Interviewer: An aspartate stands out at this site on bacterial ribosome-binding factor A, drawing salt bridges from both CDR1 and CDR3 of the starting nanobody.

The target sequence is MTNPRLSKIKHSQRESLLLHTIAPLFMQIMQDEPQLAGFTITRAELSPKKNSCVIFFHTLGGIKEFEDKRKILVLYKPSLRQALSKSIHGRYTPELRFAYDAQLDKQRRIDDLIDKLKEEGKL

The nanobody starts as QVQLAESGGGLVQPGGSLRLSCSASGGIGFAIRMGWYRQAPGKQRELVASIPSKPRGFTNYADSVKGRFTISRDNVEKRVYLEMNNLKPEDTAVYYCNARDLTGKYWGQGTQVTVSS

The predicted pose of the binder on its target:
């Protein structure tokens, strides 16, 4: 019988582990793929069943750059899954999916507005 | 398990040419880079040339071999080649095929190249 609060903490810890594992691996890929230089991993979301993980990216060129270059990223999915499976003991490796982090764009627009208002003295 | 096998080494006169071949088996589809290293007696193993396993990326050469050596690959046959031209005595070494995935490096057994009169 699992405490629901502990289950949410373990889920979040798993997502953090996946992010920390994948981020250095992505940095290695970027050394070989200059076209991905504008990409930044922002977060990871693990499905409730833990069988799928979405890795979120932000790009300097926004969602258009992400969609244009997604094909390059997909070429490395088998390599990433193989490296991930060596790192995450005792569990099968979740299927990896890649997505653009639109939530980060929304937050940046809000932050930019706040900064502009501060410069104009309205905050 | 990735396994690499080199061939094409031998004895050659200065100014001569050799073509090294490396065949790969096992989980080579996870490799992101393949290449050639060499080690002369009493020296550290050094990069000679490397090539990305994916369609895009850059090919890298040691300065000492630029213009003389060419690395290439055949994705259908899962082979990597090193064309060595204008060989010099200082190119004498054991040449190792190398593959790198995101977790580590894999090495072949090596093939001897000797450049001597």
């Amino acid at each position: 019988m699992t405490n629901p609060r502990l289950s949410k903490i373990k889920h979040s810890q798993r997502e953090s582990l996946l992010l920390h594992t994948i981020a250095p691996l992505f940095m290695q890929i970027m050394q070989d793929e200059p076209q991905l230089a504008g990409f930044t991993i922002t977060r990871a979301e693990l499905s409730p069943k833990k069988n799928s993980c979405v890795i979120f990216f932000h790009t300097l060129g926004g969602i258009k750059e992400f969609e244009d270059k997604r094909k390059i990223l997909v070429l490395y999915k088998p390599s990433l899954r193989q490296a991930l499976s060596k790192s995450i003991h005792g569990r099968y490796t979740p299927e990896l999916r890649f997505a653009y982090d639109a939530q980060l764009d929304k937050q940046r627009r809000i932050d930019d507005l706040i900064d502009k208002l501060k410069e104009e003295g309205k905050l | 398990q990735v396994q690499l096998a080199e061939s094409g080494g031998g004895l050659v006169q200065p100014g001569g040419s050799l073509r090294l071949s490396c065949s790969a088996s096992g989980g080579i589809g996870f490799a992101i880079r393949m290449g050639w290293y060499r080690q002369a007696p009493g020296k550290q193993r050094e990069l000679v040339a490397s090539i990305p396993s994916k369609p895009r990326g850059f090919t890298n050469y040691a300065d000492s071999v630029k213009g003389r050596f060419t690395i290439s690959r055949d994705n259908v046959e899962k082979r990597v080649y090193l064309e060595m031209n204008n060989l010099k005595p200082e190119d004498t070494a054991v040449y190792y095929c190398n593959a790198r995935d995101l977790t580590g490096k894999y090495w072949g057994q090596g093939t001897q190249v000797t450049v001597s009169s």

How should we read what follows?

Designer: Structures and changes in binding alike are computed, with nothing measured. Numbering is sequential along each chain, without an antibody scheme. That aspartate is the target's Asp32, on a mostly helical surface beside a loop running from Glu33 to Gln35. Each step mutates the binder and is compared with the parent sequence, the best design so far.

Interviewer: We begin in CDR2 with Pro52Asn. The proline has no stable contact with the target. What happens?

Designer: The mutation is predicted to be harmful, and the parent sequence stays. The variant cannot be placed reliably, so contacts offer no explanation. Proline restricts the backbone, and this version of the loop may depend on that.

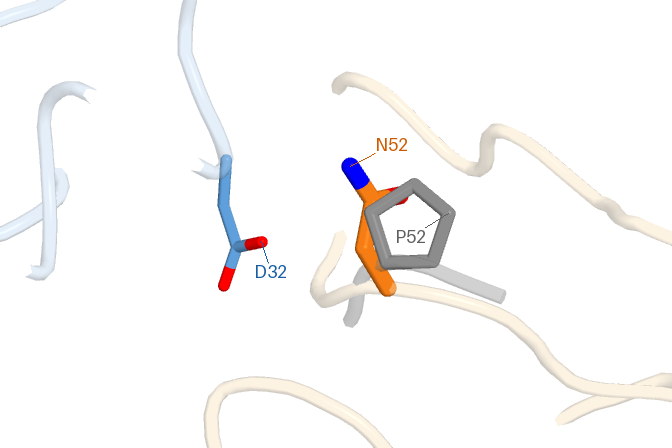
Pro52Asn near the target's Asp32, with the old side chain gray, the new one orange and target residues blue. Dashes in these pictures mark polar contacts in a single prediction; the text follows the consensus of the predictions, so the two can differ.

Interviewer: What about Arg100Trp in CDR3? The arginine forms a salt bridge with the target's Asp32 and a hydrogen bond with its Gln28.

Designer: That brings a large predicted loss and leaves the binding position uncertain. Tryptophan is bulky and neutral, so it probably suits this polar, acidic spot poorly.

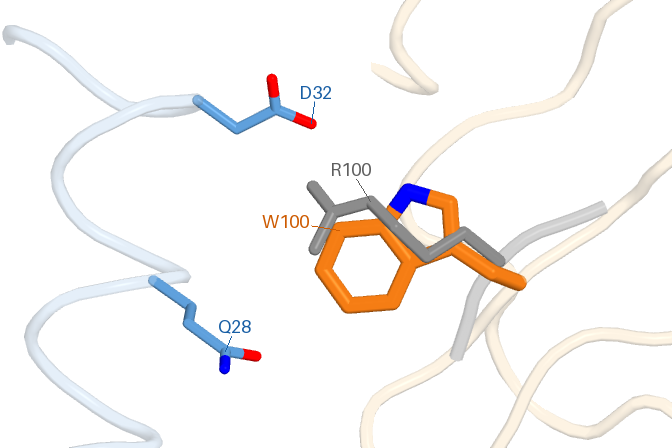
Arg100Trp with the target's Gln28 and Asp32.

Interviewer: Next is Phe30Arg+Asp101Glu. In CDR1, Phe30 rests against the target's Pro78 and Gln82, and its backbone hydrogen-bonds to Ser79. In CDR3, Asp101 hydrogen-bonds to that same Gln82.

Designer: The modelled interface deteriorates sharply, with no dependable arrangement. Trading a ring for a charge could spoil the packing, and a longer acid could overshoot its partner, but this pair cannot separate the two.

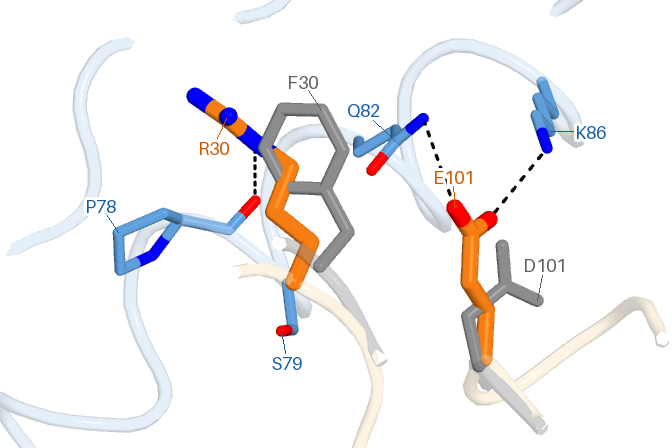
Phe30Arg+Asp101Glu with the target's Pro78, Ser79, Gln82 and Lys86.

Interviewer: And Arg56Lys+Leu102Glu? Arg56 in CDR2 lies against the target's Ile72. Leu102 in CDR3 nestles among the target's Leu25, Gln28, Ile29, Ser79, Leu80 and Ala83, with a backbone hydrogen bond to Gln28.

Designer: Together they are predicted to be very harmful, and no trustworthy complex emerges. Lysine keeps the charge, whereas glutamate brings one into a largely hydrophobic pocket. I suspect the glutamate, though it isn't isolated here.

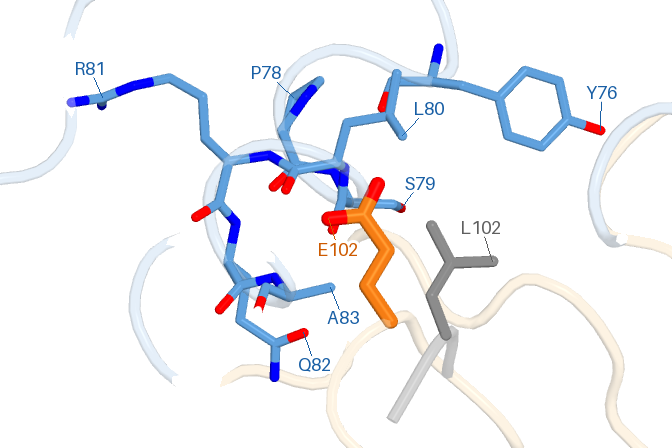
Leu102Glu, laid onto the earlier design's pose, with target residues including Ser79, Leu80 and Ala83.

Interviewer: Suppose we make Phe30Met alone, replacing the ring that lies on the target's Pro78 and Gln82.

Designer: The predicted loss is large, and the nanobody's placement becomes unclear. Methionine is hydrophobic but flexible, and may be unable to replace a flat face against proline.

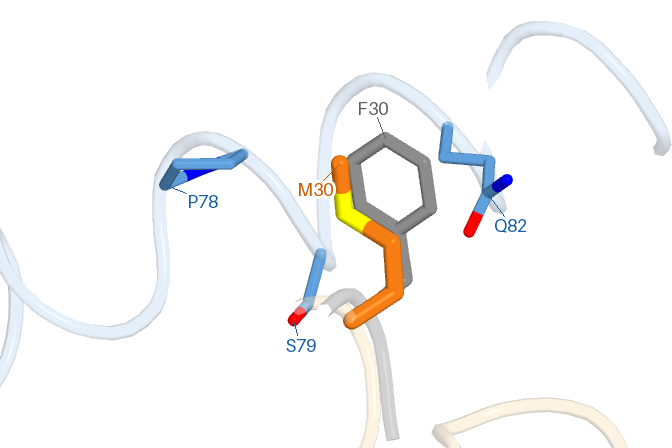
Phe30Met with the target's Pro78, Ser79 and Gln82.

Interviewer: How does Phe30Leu fare against the same patch?

Designer: The modelled interface deteriorates badly here too, with no reliable contacts to inspect. Hydrophobicity alone seems insufficient. Aromatic rings often stack well on proline, which may be what both substitutes lack.

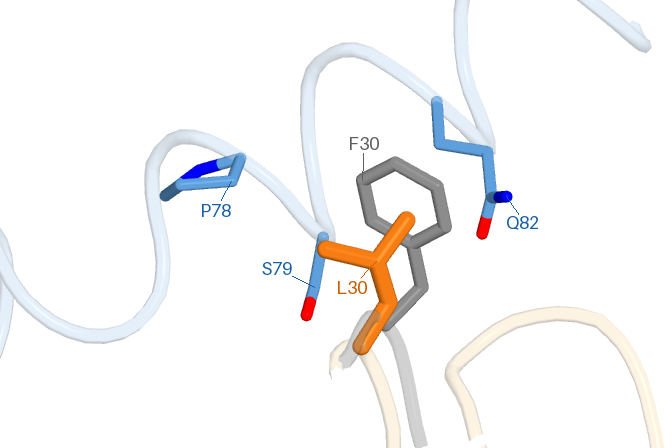
Phe30Leu with the target's Pro78, Ser79 and Gln82.

Interviewer: Now Phe30Leu+Leu102Tyr, changing both that ring and the leucine in the pocket around the target's Ile29 and Leu80.

Designer: Another large predicted loss, with the docking unresolved. Tyrosine may be too big for the pocket, but Phe30Leu is already damaging alone, so all we learn is that tyrosine doesn't rescue it.

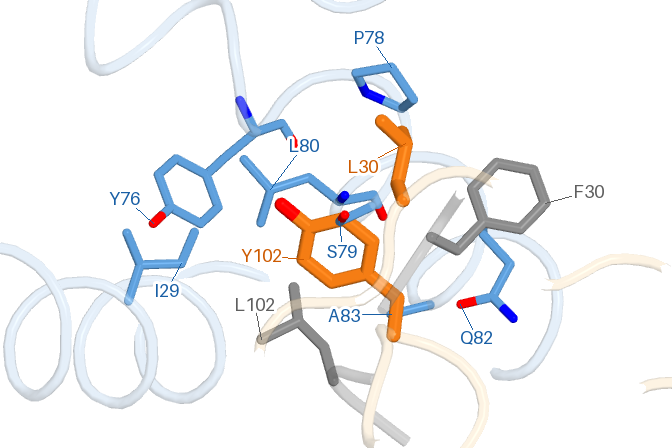
Phe30Leu+Leu102Tyr, laid onto the earlier design's pose, with target residues including Ile29, Pro78 and Leu80.

Interviewer: What does Asp101Ile do, given the aspartate's hydrogen bond to the target's Gln82?

Designer: It is predicted to be strongly harmful, and the complex is poorly defined. Isoleucine's side chain cannot make that bond, and its branching might also disturb the loop beside Leu102. The starting design is still the parent sequence.

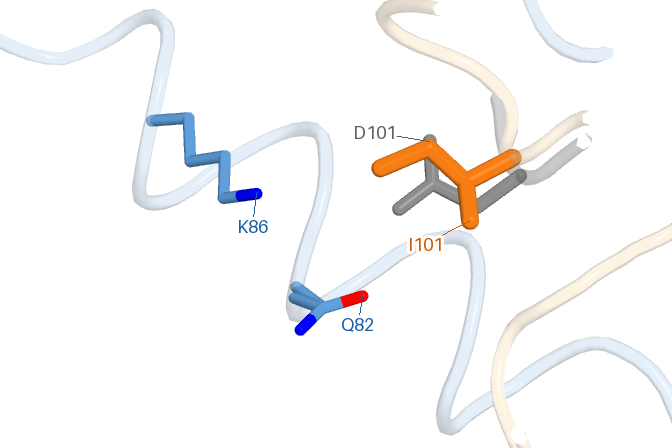
Asp101Ile with the target's Gln82 and Lys86.

Interviewer: Consider Phe30Tyr+Pro55Ser. Phe30 covers the target's Pro78 and Gln82, while Pro55 in CDR2 leans on its Leu75.

Designer: The modelled interface improves greatly, and this becomes the parent sequence. Tyr30 keeps the packing and the backbone hydrogen bond to Ser79. Ser55 gives up Leu75 and hydrogen-bonds to the target's Glu33. Preserving the ring while adding a polar link plausibly explains the gain, but neither mutation can take the credit alone.

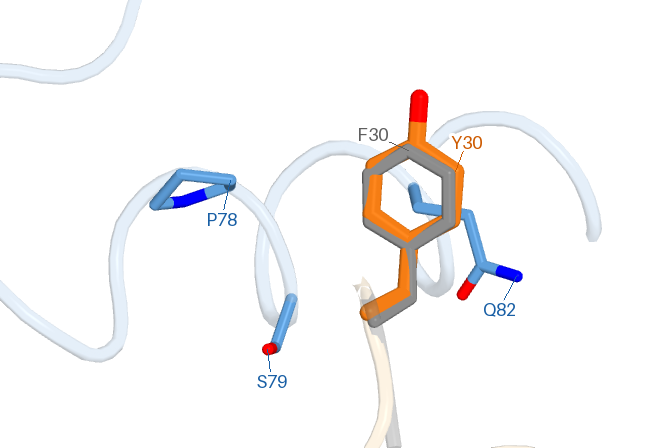
Phe30Tyr with the target's Pro78, Ser79 and Gln82.

Interviewer: On that background comes Leu102Ser, in the pocket lined by the target's Leu25, Ile29 and Leu80.

Designer: A large loss is predicted, and the variant has no convincing placement. Serine is small and polar, so it would likely leave that greasy hollow unfilled.

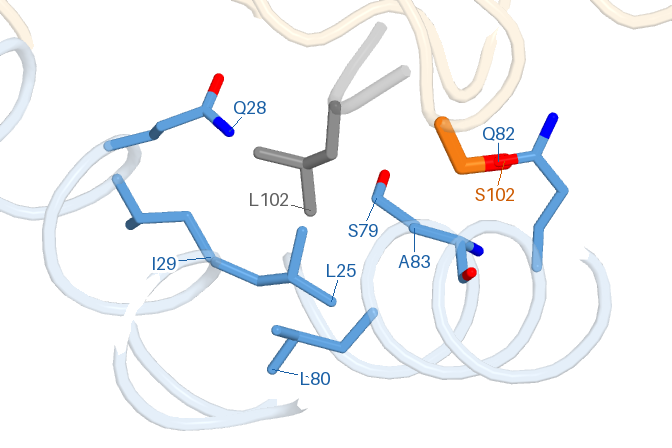
Leu102Ser, laid onto the earlier design's pose, with target residues including Leu25, Ile29 and Leu80.

Interviewer: And Gly57Arg in CDR2, where the glycine makes no consistent target contact?

Designer: It is predicted to be harmless but no real help, so the parent sequence keeps glycine. The arginine only grazes the target's Gln35, which suggests a position at the rim with little to grip.

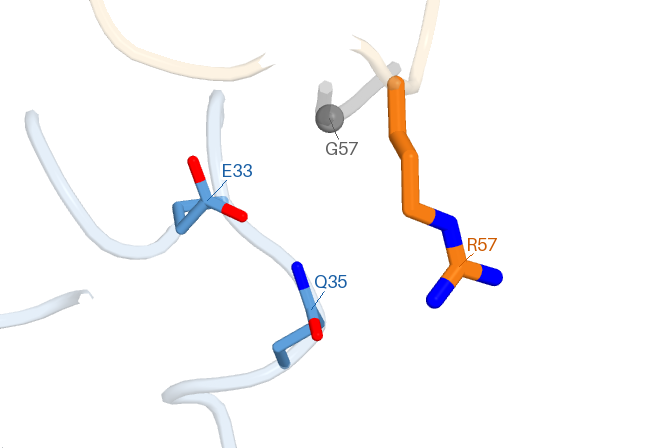
Gly57Arg with the target's Glu33 and Gln35.

Interviewer: Pro52Asn comes up again, now alongside Tyr30 and Ser55. The proline still lacks a stable target contact.

Designer: This time it is predicted to be helpful, and it joins the parent sequence. Asn52 hydrogen-bonds to the target's Glu33 and Tyr76 and to the backbone of Asp32. An amide can both donate and accept, which suits that polar cluster. Since the same mutation was unfavorable earlier, context matters. Perhaps Ser55 lets CDR2 settle where the asparagine reaches its partners, though Tyr30 could also contribute.

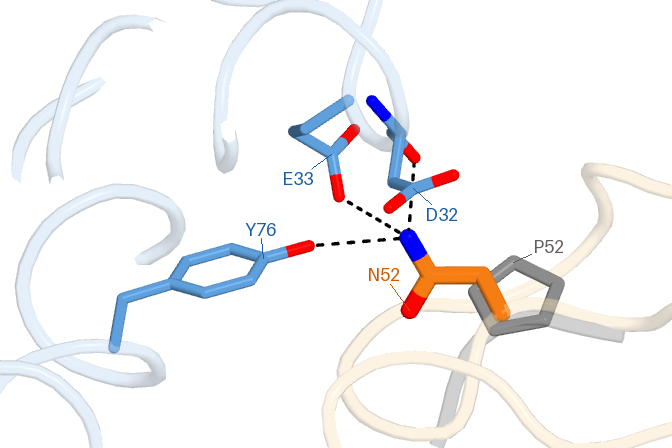
Pro52Asn with the target's Asp32, Glu33 and Tyr76.

Interviewer: What of Leu102Ile? The leucine still sits among the target's Leu25, Gln28, Ile29, Ser79, Leu80 and Ala83.

Designer: The modelled interface deteriorates severely, and the pose is in doubt. Isoleucine matches leucine in size and hydrophobicity but branches closer to the backbone, so the pocket appears to select for shape as well.

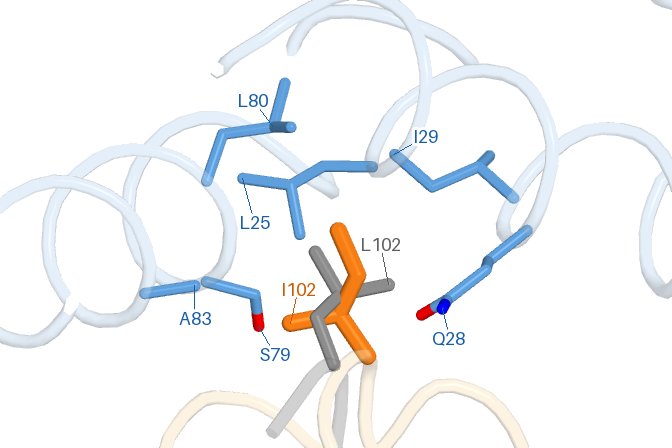
Leu102Ile with target residues including Leu25, Ile29, Leu80 and Ala83.

Interviewer: Take Ser55Leu+Leu102Arg. The serine hydrogen-bonds to the target's Glu33, and the leucine fills that same pocket.

Designer: The pair is predicted to be very harmful, with no credible docking. Leu55 cannot offer a side-chain hydrogen bond, and Arg102 would bring a long, charged group into nonpolar surroundings. Either could be responsible.

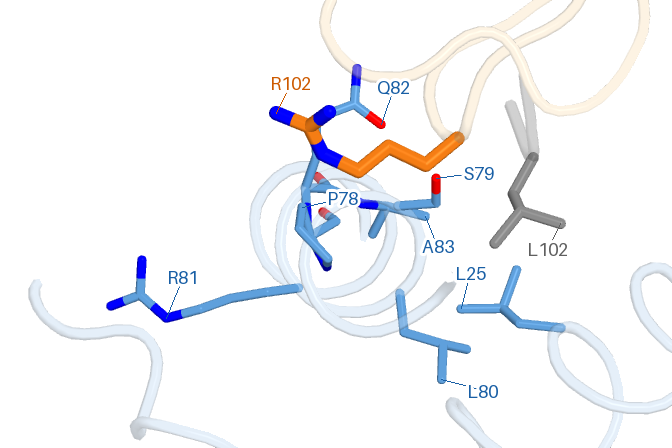
Leu102Arg, laid onto the earlier design's pose, with target residues including Leu25, Leu80 and Ala83.

Interviewer: How about Asn52His, where asparagine links the target's Asp32, Glu33 and Tyr76?

Designer: The result is a large predicted loss and an uncertain complex. Histidine can form hydrogen bonds too, but its larger ring probably cannot reproduce the amide's geometry here.

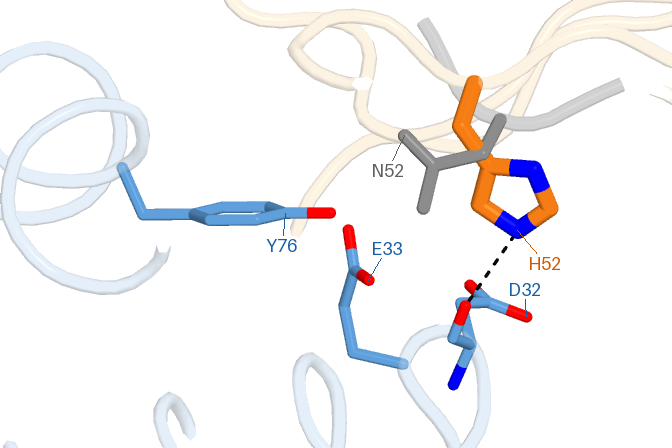
Asn52His with the target's Asp32, Glu33 and Tyr76.

Interviewer: And Leu102Glu by itself, replacing the leucine that lies against the target's Leu25, Ile29 and Leu80?

Designer: The modelled interface deteriorates heavily, again without a reliable arrangement, and the parent sequence stands. Glutamate is therefore damaging even without Arg56Lys, at least in this background, likely because burying a charge is costly.

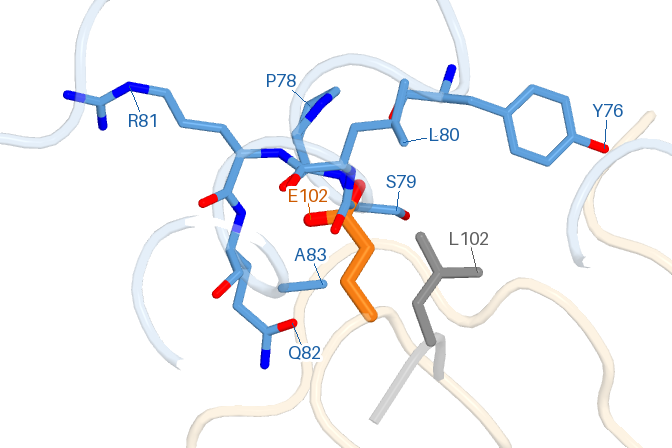
Leu102Glu, laid onto the earlier design's pose, with target residues including Ser79, Leu80 and Ala83.

Interviewer: Which design comes out best overall?

Designer: The one carrying Phe30Tyr+Pro52Asn+Pro55Ser. It shows a large predicted gain over the start, though confidence in its modelled interface is only moderate.

Its sequence is QVQLAESGGGLVQPGGSLRLSCSASGGIGYAIRMGWYRQAPGKQRELVASINSKSRGFTNYADSVKGRFTISRDNVEKRVYLEMNNLKPEDTAVYYCNARDLTGKYWGQGTQVTVSS

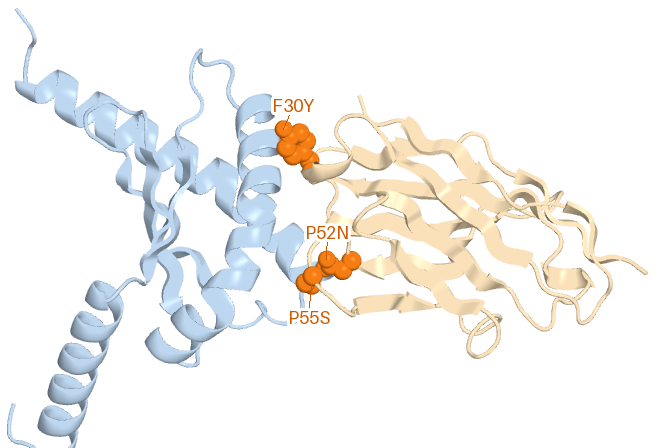
The whole final complex, with the target pale blue, the binder pale orange and side chains that differ from the start as orange spheres.

Interviewer: So what does this target want from a binder?

Designer: In CDR3, the predictions favor leucine at 102 for the hydrophobic pocket, flanked by Arg100 for the target's Asp32 and Gln28, and Asp101 for its Gln82. In CDR1, they favor an aromatic ring at 30 over the target's Pro78. In CDR2, they favor small polar side chains facing the target's Glu33: serine at 55, which arrived with Tyr30, and asparagine at 52 once those are present.

Other binder residues complete the modelled interface, though no step tests them. Arg33 pairs with the target's Asp32, Ile32 and Lys54 meet its Tyr76, Phe58 covers its Glu33 to Gln35 loop, and Thr103 contacts its Ala83 and Lys86.

The predictions argue against aliphatic replacements at 30, nonpolar ones at 100 or 101, histidine at 52, and a charged, small or differently branched side chain at 102.